# Side-chain swaps in a nanobody against tubulin-specific chaperone A

The target was tubulin-specific chaperone A from *Tremella mesenterica*.

Target sequence: MADDDFWVAEVIKQLDIKKGSLQRLWKEEQLYLKEVAEAQAQLDKLKQEGADGADVRNAAKIQQEAIKMVWRSRESTGQALRELNVFLDGSSGEELIMNTQSYQSALALSEEVTAASQAEINKRDASPSNV

Starting nanobody, numbered sequentially along the chain: QVQLQESGGGLVQAGGSLRLSCAASRSSYLILSMNWYRQPPGMQRELVATITARGTTNYADSVKGRFTISRDRARNTVYLQMNSLKPEDTGVYYCNALIVELSRSPIEQYWGQGTQVTVSS

Predicted starting complex, target first:
């Protein structure tokens, strides 16, 4: 009983830490995805307006850097998601932990990020030629 | 590199059953979800069923109650039990996995080669 209280408190602390890490990295990834969209829109606008070649090249560099940041952030999000899932799996079947808000909210975040990652990859890989 | 191998497709009469299998190759990775898609003749590929790393399942409305996705973690294999098959279930069935590898890499999806399912009336 005393050992269960200490052990449960430590697991809850770790769940909150790993959930917080994933939340922060996932939010950062969403910001970079927005930056890619904005950089692409600006590049397209400059091309449509016949802007000076130096301005177009600079906008293209900004867009490429934004794309690199998305790739980097997906690596970090993936590893944070992996770490959280390993911990959730190790805690599954422990009723004292599974019934906590920390466990349930961490589980919900894991499922949300997984589903969103699948959706974004499907959008990226869509092809008109597959019809 | 992750490789997915489907099996279990074939020809079956309407009302019959089939069980599809998808085995994932061994590698240093975490499977975030395993998915079954299908492509009916002349139509776009559509999601049929999903099972996540935790075991949460989801189904397309058209197959709910007839199809069951399950997972054997020891064999790195996912199954699709298809019951009460209809001619409109005909198509190529693809296994798909969403994966993160132990080495730092982006979350990525992988596809199998597909297996034909044909349901005759």
């Amino acid at each position: 009983m005393a050992d269960d209280d200490f052990w449960v408190a430590e697991v809850i602390k770790q769940l909150d830490i790993k959930k917080g890490s994933l939340q922060r990295l996932w939010k950062e990834e969403q910001l970079y995805l927005k930056e890619v969209a904005e950089a692409q829109a600006q590049l397209d606008k400059l091309k449509q307006e016949g802007a000076d070649g130096a301005d177009v090249r600079n906008a293209a560099k900004i867009q490429q850097e934004a794309i690199k940041m998305v790739w980097r952030s997906r690596e970090s999000t993936g590893q944070a998601l992996r770490e959280l899932n390993v911990f959730l799996d190790g805690s599954s079947g422990e009723e004292l932990i599974m019934n906590t808000q920390s466990y349930q909210s961490a589980l919900a975040l894991s499922e949300e990020v997984t589903a969103a990652s699948q959706a974004e990859i499907n959008k990226r890989d869509a092809s008109p030629s597959n019809v | 590199q992750v490789q997915l191998q489907e099996s279990g497709g074939g020809l079956v009469q309407a009302g019959g059953s089939l069980r599809l299998s998808c085995a994932a190759s061994r590698s240093s990775y975490l499977i975030l979800s395993m998915n079954w898609y299908r492509q009916p003749p002349g139509m776009q590929r559509e999601l049929v069923a999903t099972i996540t790393a935790r075991g949460t399942t989801n189904y397309a409305d058209s197959v709910k109650g007839r199809f069951t996705i399950s997972r054997d973690r020891a064999r790195n294999t996912v199954y699709l039990q298809m019951n009460s098959l209809k001619p409109e279930d005909t198509g190529v069935y693809y296994c798909n996995a969403l994966i993160v590898e132990l080495s730092r890499s982006p979350i990525e999806q992988y596809w199998g080669q597909g297996t034909q399912v044909t349901v005759s009336s």

All structures and changes in binding were computed predictions, and none was checked by experiment.

## 1. p.Leu30Met

Predicted affinity rose with p.Leu30Met in CDR1, and the swap was kept. Like leucine, methionine lay against target Arg82 and Asn85, while binder Thr56 gained a hydrogen bond to target Glu111. The flexible, unbranched side chain may have fitted this surface more easily.

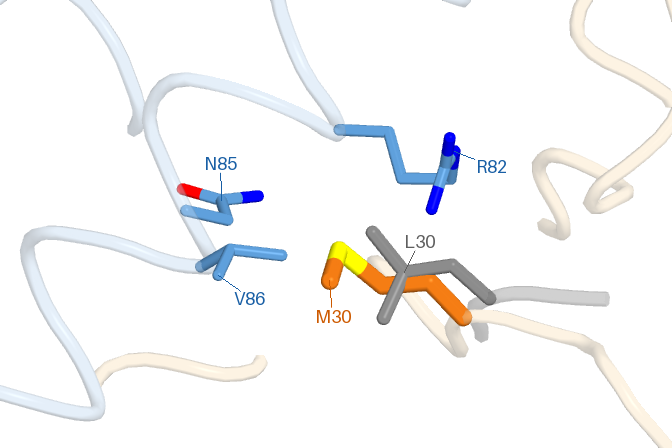
The p.Leu30Met swap, old side chain gray and new orange, with target Arg82, Asn85 and Val86 in blue. The close-ups each come from a single predicted structure, whose polar contacts are dashed; the text follows the consensus of the predictions, so the two can differ.

## 2. p.Pro106Leu

Adding p.Pro106Leu in CDR3 made the modelled interaction much stronger, giving the best design so far. Both residues rested on target Trp71, Arg74 and Glu75, but leucine plausibly covered their nonpolar parts better and freed the backbone from proline's constraint. Nearby contacts shifted, with binder Ser105 replacing Val100 against target Gly78.

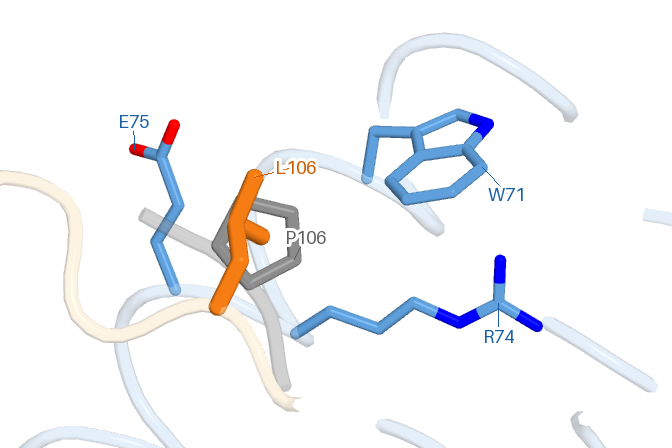
The p.Pro106Leu swap beside target Trp71, Arg74 and Glu75.

## 3. p.Arg104Tyr/p.Ser105Arg

The CDR3 pair p.Arg104Tyr/p.Ser105Arg was predicted to be strongly deleterious and was dropped. Binder Arg104 had formed a salt bridge with target Glu75, and Ser105 had touched target Gly78 and Gln79 while hydrogen-bonding to Arg82. The variant could not be placed reliably. Losing the bridge or bringing arginine near target Arg82 could each have been responsible.

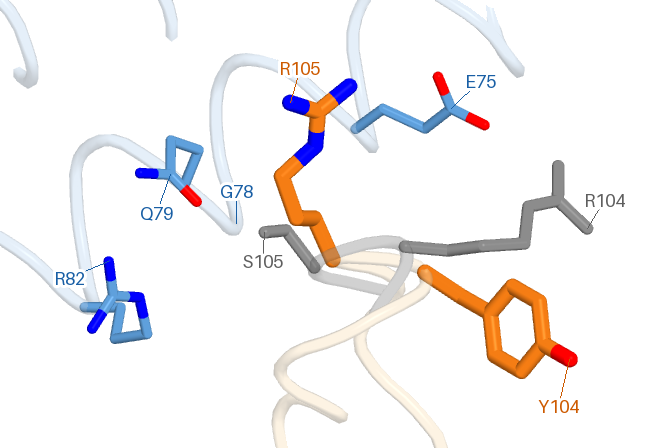
The p.Arg104Tyr/p.Ser105Arg swaps with target Glu75, Gly78, Gln79 and Arg82.

## 4. p.Ile107Asn

With p.Ile107Asn in CDR3, predicted affinity fell sharply, so isoleucine stayed. It had nestled against target Gly78 and Ser117, whereas the asparagine design had no dependable pose. These small target residues probably leave a hollow that a shorter, polar side chain fills poorly.

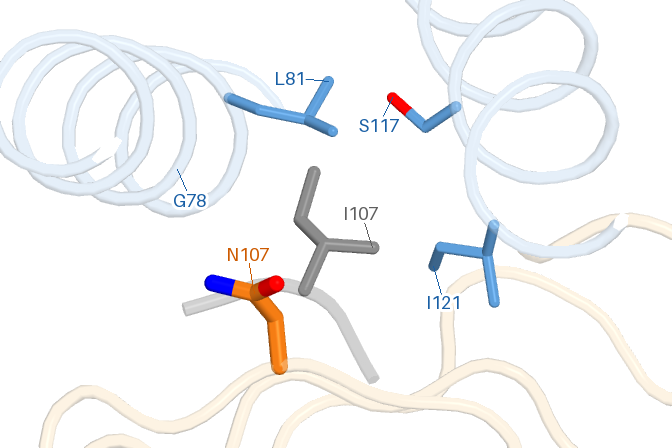
The p.Ile107Asn variant laid onto the earlier pose, with target Gly78, Leu81, Ser117 and Ile121.

## 5. p.Ser105Asp

The modelled interaction weakened with p.Ser105Asp, which was not kept. Aspartate turned serine's hydrogen bond to target Arg82 into a salt bridge but lost contact with Gly78, and binder Arg104 lost its bridge to target Glu75. The new charge pair apparently did not repay the disturbance to the loop.

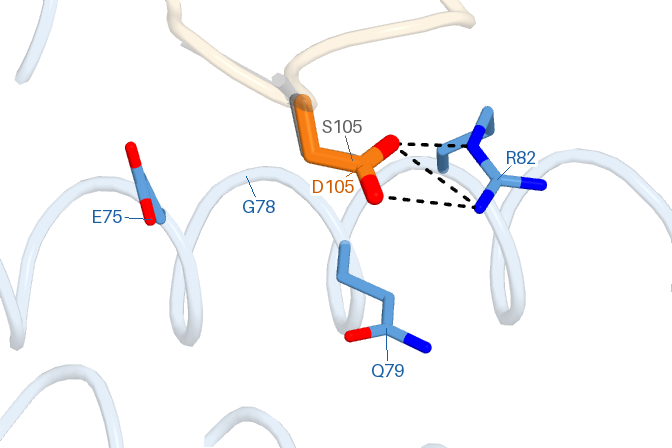
The p.Ser105Asp swap among target Glu75, Gly78, Gln79 and Arg82.

## 6. p.Leu32Val

In CDR1, p.Leu32Val caused a large fall in predicted affinity and was discarded. Leucine had made a hydrophobic contact with target Leu81, and no trustworthy pose emerged with valine. Being one carbon shorter and branched nearer the backbone, valine may have failed to reach that partner.

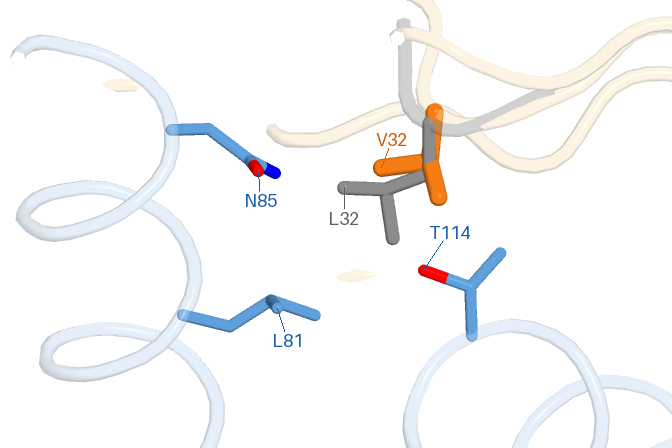
The p.Leu32Val variant laid onto the earlier pose, with target Leu81, Asn85 and Thr114.

## 7. p.Asn96Ala/p.Leu102Asn

Together, the CDR3 swaps p.Asn96Ala/p.Leu102Asn lowered predicted affinity, and neither was retained. Binder Asn96 had only grazed target Gln118, and alanine made no lasting contact. Binder Leu102 had leaned on target Arg82, which asparagine scarcely reached. Reduced packing along that arginine was a plausible cause, although the swaps were not tested separately.

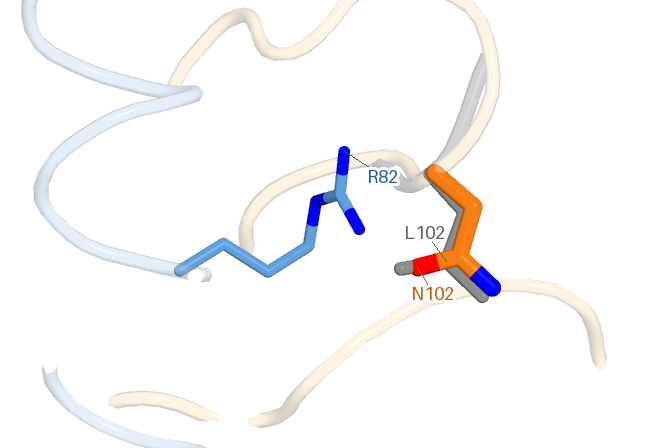
The p.Leu102Asn swap next to target Arg82.

## 8. p.Ile107Met

The p.Ile107Met design had a much weaker modelled interaction than the best design so far and was set aside. Methionine still met target Gly78 and Ser117 and also reached Thr77. However, binder Ser105 came away from target Gly78, and binder Leu106 from target Trp71. Hydrophobicity alone thus seemed insufficient, perhaps because the longer side chain displaced its neighbors.

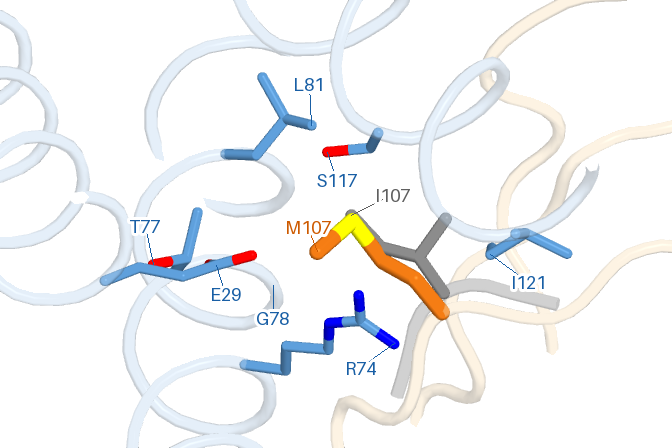
The p.Ile107Met swap with target residues including Thr77, Gly78, Leu81 and Ser117.

## 9. p.Leu98Glu/p.Ser105Thr

Predicted affinity dropped steeply for p.Leu98Glu/p.Ser105Thr in CDR3, and the pair was rejected. Binder Leu98 had covered target Thr114 and Gln118, but glutamate found no stable partner. The nanobody adopted another pose, in which Thr105 hydrogen-bonded to target Lys18 and touched Glu83, Val86 and Phe87. A charge at a formerly packed position may have destabilized the original arrangement.

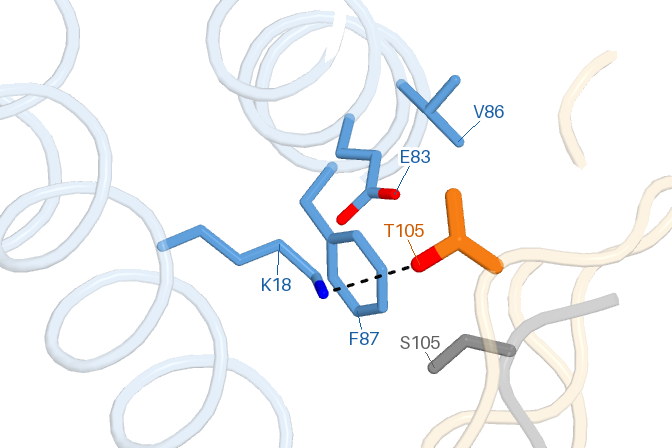
The p.Ser105Thr swap, old binder laid onto the new pose, with target Lys18, Glu83, Val86 and Phe87.

## 10. p.Ile107His

The p.Ile107His swap was predicted to be highly deleterious and was not adopted. The pose changed, leaving histidine away from target Gly78 and Ser117 and only brushing Val86. Taken with asparagine and methionine, this suggested a site dependent on both the shape and the nonpolar character of isoleucine.

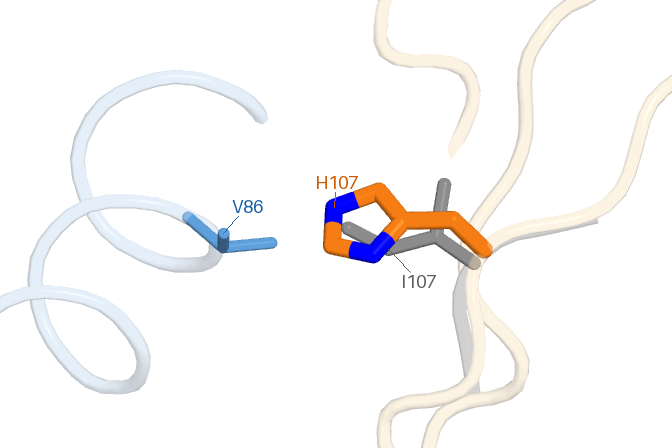
The p.Ile107His swap, old binder laid onto the new pose, with target Val86.

## 11. p.Thr52Ser/p.Leu106Asp

Combining CDR2 and CDR3 swaps in p.Thr52Ser/p.Leu106Asp greatly weakened the modelled interaction, and both were dropped. Binder Thr52 had packed against and hydrogen-bonded to target Glu111, which serine hardly contacted. Binder Asp106 gave up leucine's packing on target Trp71, Arg74 and Glu75 and sat close to that glutamate's negative charge. Repulsion and lost contacts could both have contributed.

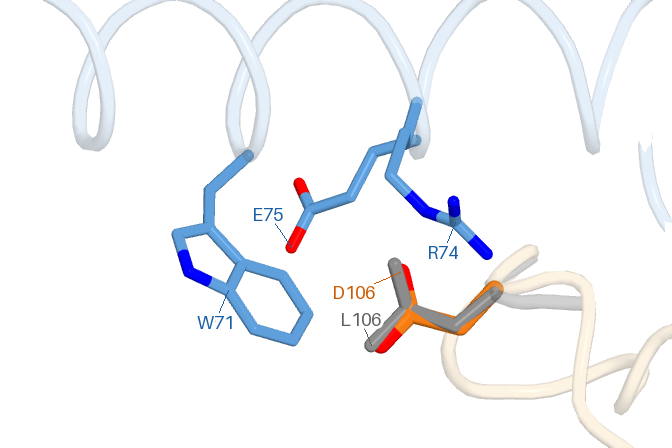
The p.Leu106Asp swap beside target Trp71, Arg74 and Glu75.

## 12. p.Ser105Thr

On its own, p.Ser105Thr lowered predicted affinity sharply, so serine remained. Threonine hydrogen-bonded to the backbone of target Glu75 instead of to Arg82, and it left Gly78. Binder Arg104 lost its salt bridge to target Glu75, and binder Leu106 its contact with target Trp71. The extra methyl group probably crowded a close approach to the helix. The overall pose persisted, implicating binder Glu98 in the rearrangement of design 9.

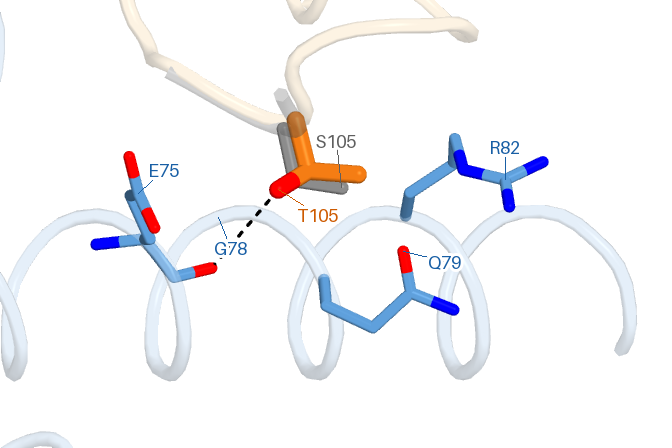
The p.Ser105Thr swap among target Glu75, Gly78, Gln79 and Arg82.

## 13. p.Met30Tyr/p.Leu98Val

The pair p.Met30Tyr/p.Leu98Val was predicted to be beneficial and became the best design so far. Binder Tyr30 kept methionine's contacts with target Arg82 and Asn85, extended to Val86 and Asp89, and hydrogen-bonded to Asp89 and the Asn85 backbone. Binder Val98 still touched target Gln118 but released Thr114, which binder Leu32 picked up. Binder Tyr37 replaced Asn35 as a hydrogen-bond partner of target Gln118. Tyrosine's ring and hydroxyl offered a plausible explanation, but neither swap was isolated.

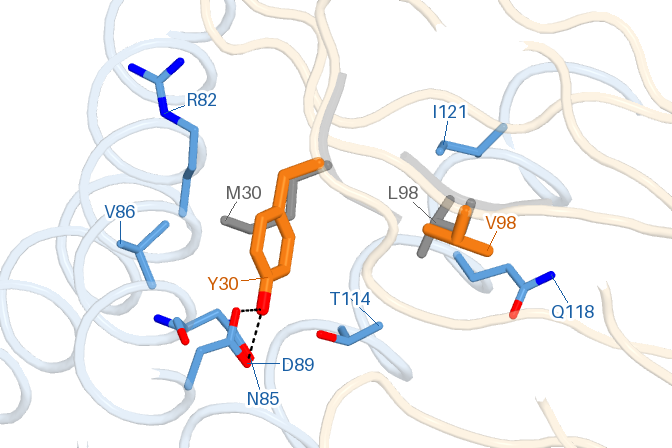
The p.Met30Tyr/p.Leu98Val swaps with target residues including Arg82, Asn85, Asp89, Thr114 and Gln118.

## 14. p.Thr56Arg

Predicted affinity was essentially unchanged by p.Thr56Arg in CDR2, and threonine was retained. Arginine replaced threonine's hydrogen bond and packing at target Glu111 with a salt bridge, while binder Thr52 stopped packing there. The gain and losses appeared to cancel.

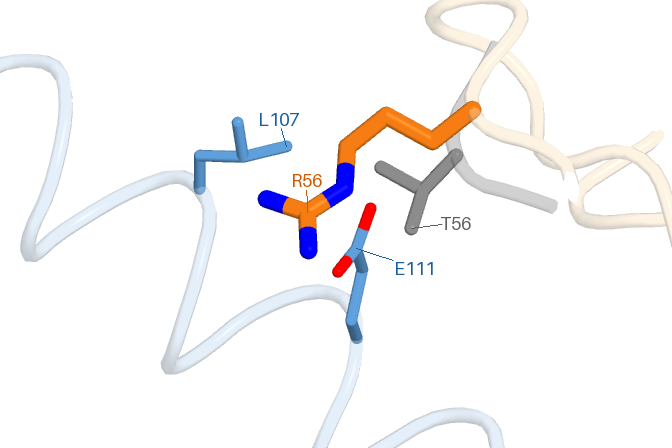
The p.Thr56Arg swap near target Leu107 and Glu111.

## 15. p.Thr56Tyr

The p.Thr56Tyr swap was predicted to be neutral and was not carried forward. Tyrosine lay against target Leu107, and binder positions 52 and 56 both lost their hydrogen bonds and packing with target Glu111. New hydrophobic contact may have compensated, or those polar contacts may have mattered little.

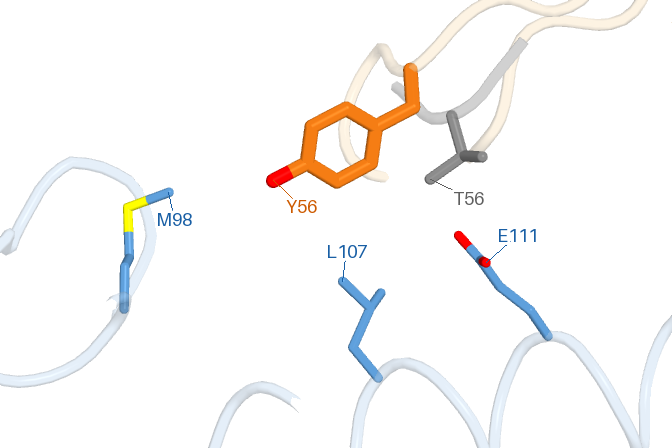
The p.Thr56Tyr swap near target Met98, Leu107 and Glu111.

## 16. p.Tyr30Leu/p.Val100Leu

The modelled interaction became far weaker with p.Tyr30Leu/p.Val100Leu, which was discarded. Binder Tyr30 had hydrogen-bonded to target Asn85 and Asp89, and Val100 in CDR3 had sat against target Gly78 and Arg82. No reliable pose was found for the variant. Because the starting nanobody had accommodated Leu30, added bulk at position 100 was suspect alongside the loss of tyrosine, but their effects could not be separated.

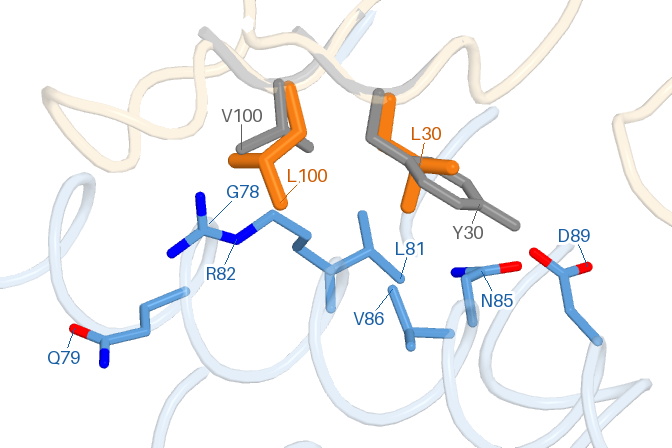
The p.Tyr30Leu/p.Val100Leu variant laid onto the earlier pose, with target residues including Gly78, Arg82, Asn85 and Asp89.

## Final design and target preferences

Design 13 was the best overall. It carried p.Leu30Tyr/p.Leu98Val/p.Pro106Leu relative to the start, with much higher predicted affinity and a confidently modelled interface.

Final sequence: QVQLQESGGGLVQAGGSLRLSCAASRSSYYILSMNWYRQPPGMQRELVATITARGTTNYADSVKGRFTISRDRARNTVYLQMNSLKPEDTGVYYCNAVIVELSRSLIEQYWGQGTQVTVSS

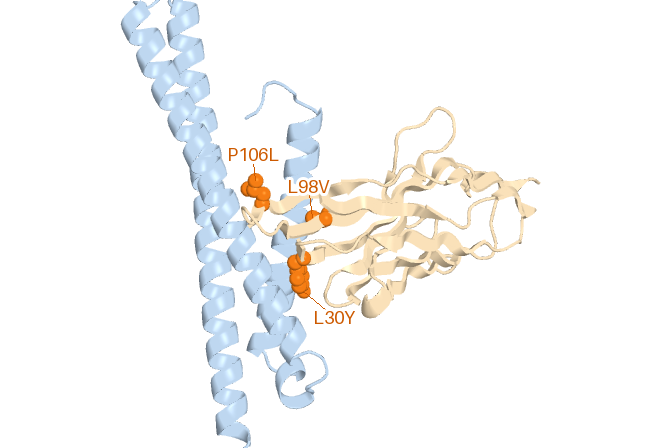
The whole final complex, target pale blue and binder pale orange, with side chains that differ from the start as orange spheres.

The predictions favored closely fitted packing along the target's helices: binder Leu106 over target Trp71, Arg74 and Glu75, binder Ile107 against target Gly78 and Ser117, and binder Leu32 on target Leu81. Binder Tyr30, accompanied by Val98, added ring packing and hydrogen bonds around target Asn85 and Asp89. Small serine was preferred at binder position 105, while position 56 accepted varied chemistry. Retaining binder Arg104 by target Glu75, and nonpolar Val100 and Leu102 against target Arg82, was supported only by paired swaps.

The predictions disfavored polar or differently shaped side chains at binder position 107, shortening at 32, enlargement at 105 and, on paired evidence, acidic residues at 98 or 106. New salt bridges did not make up for disturbed packing: binder Glu108 gained one with target Arg124 in several designs whose predicted affinity nevertheless fell.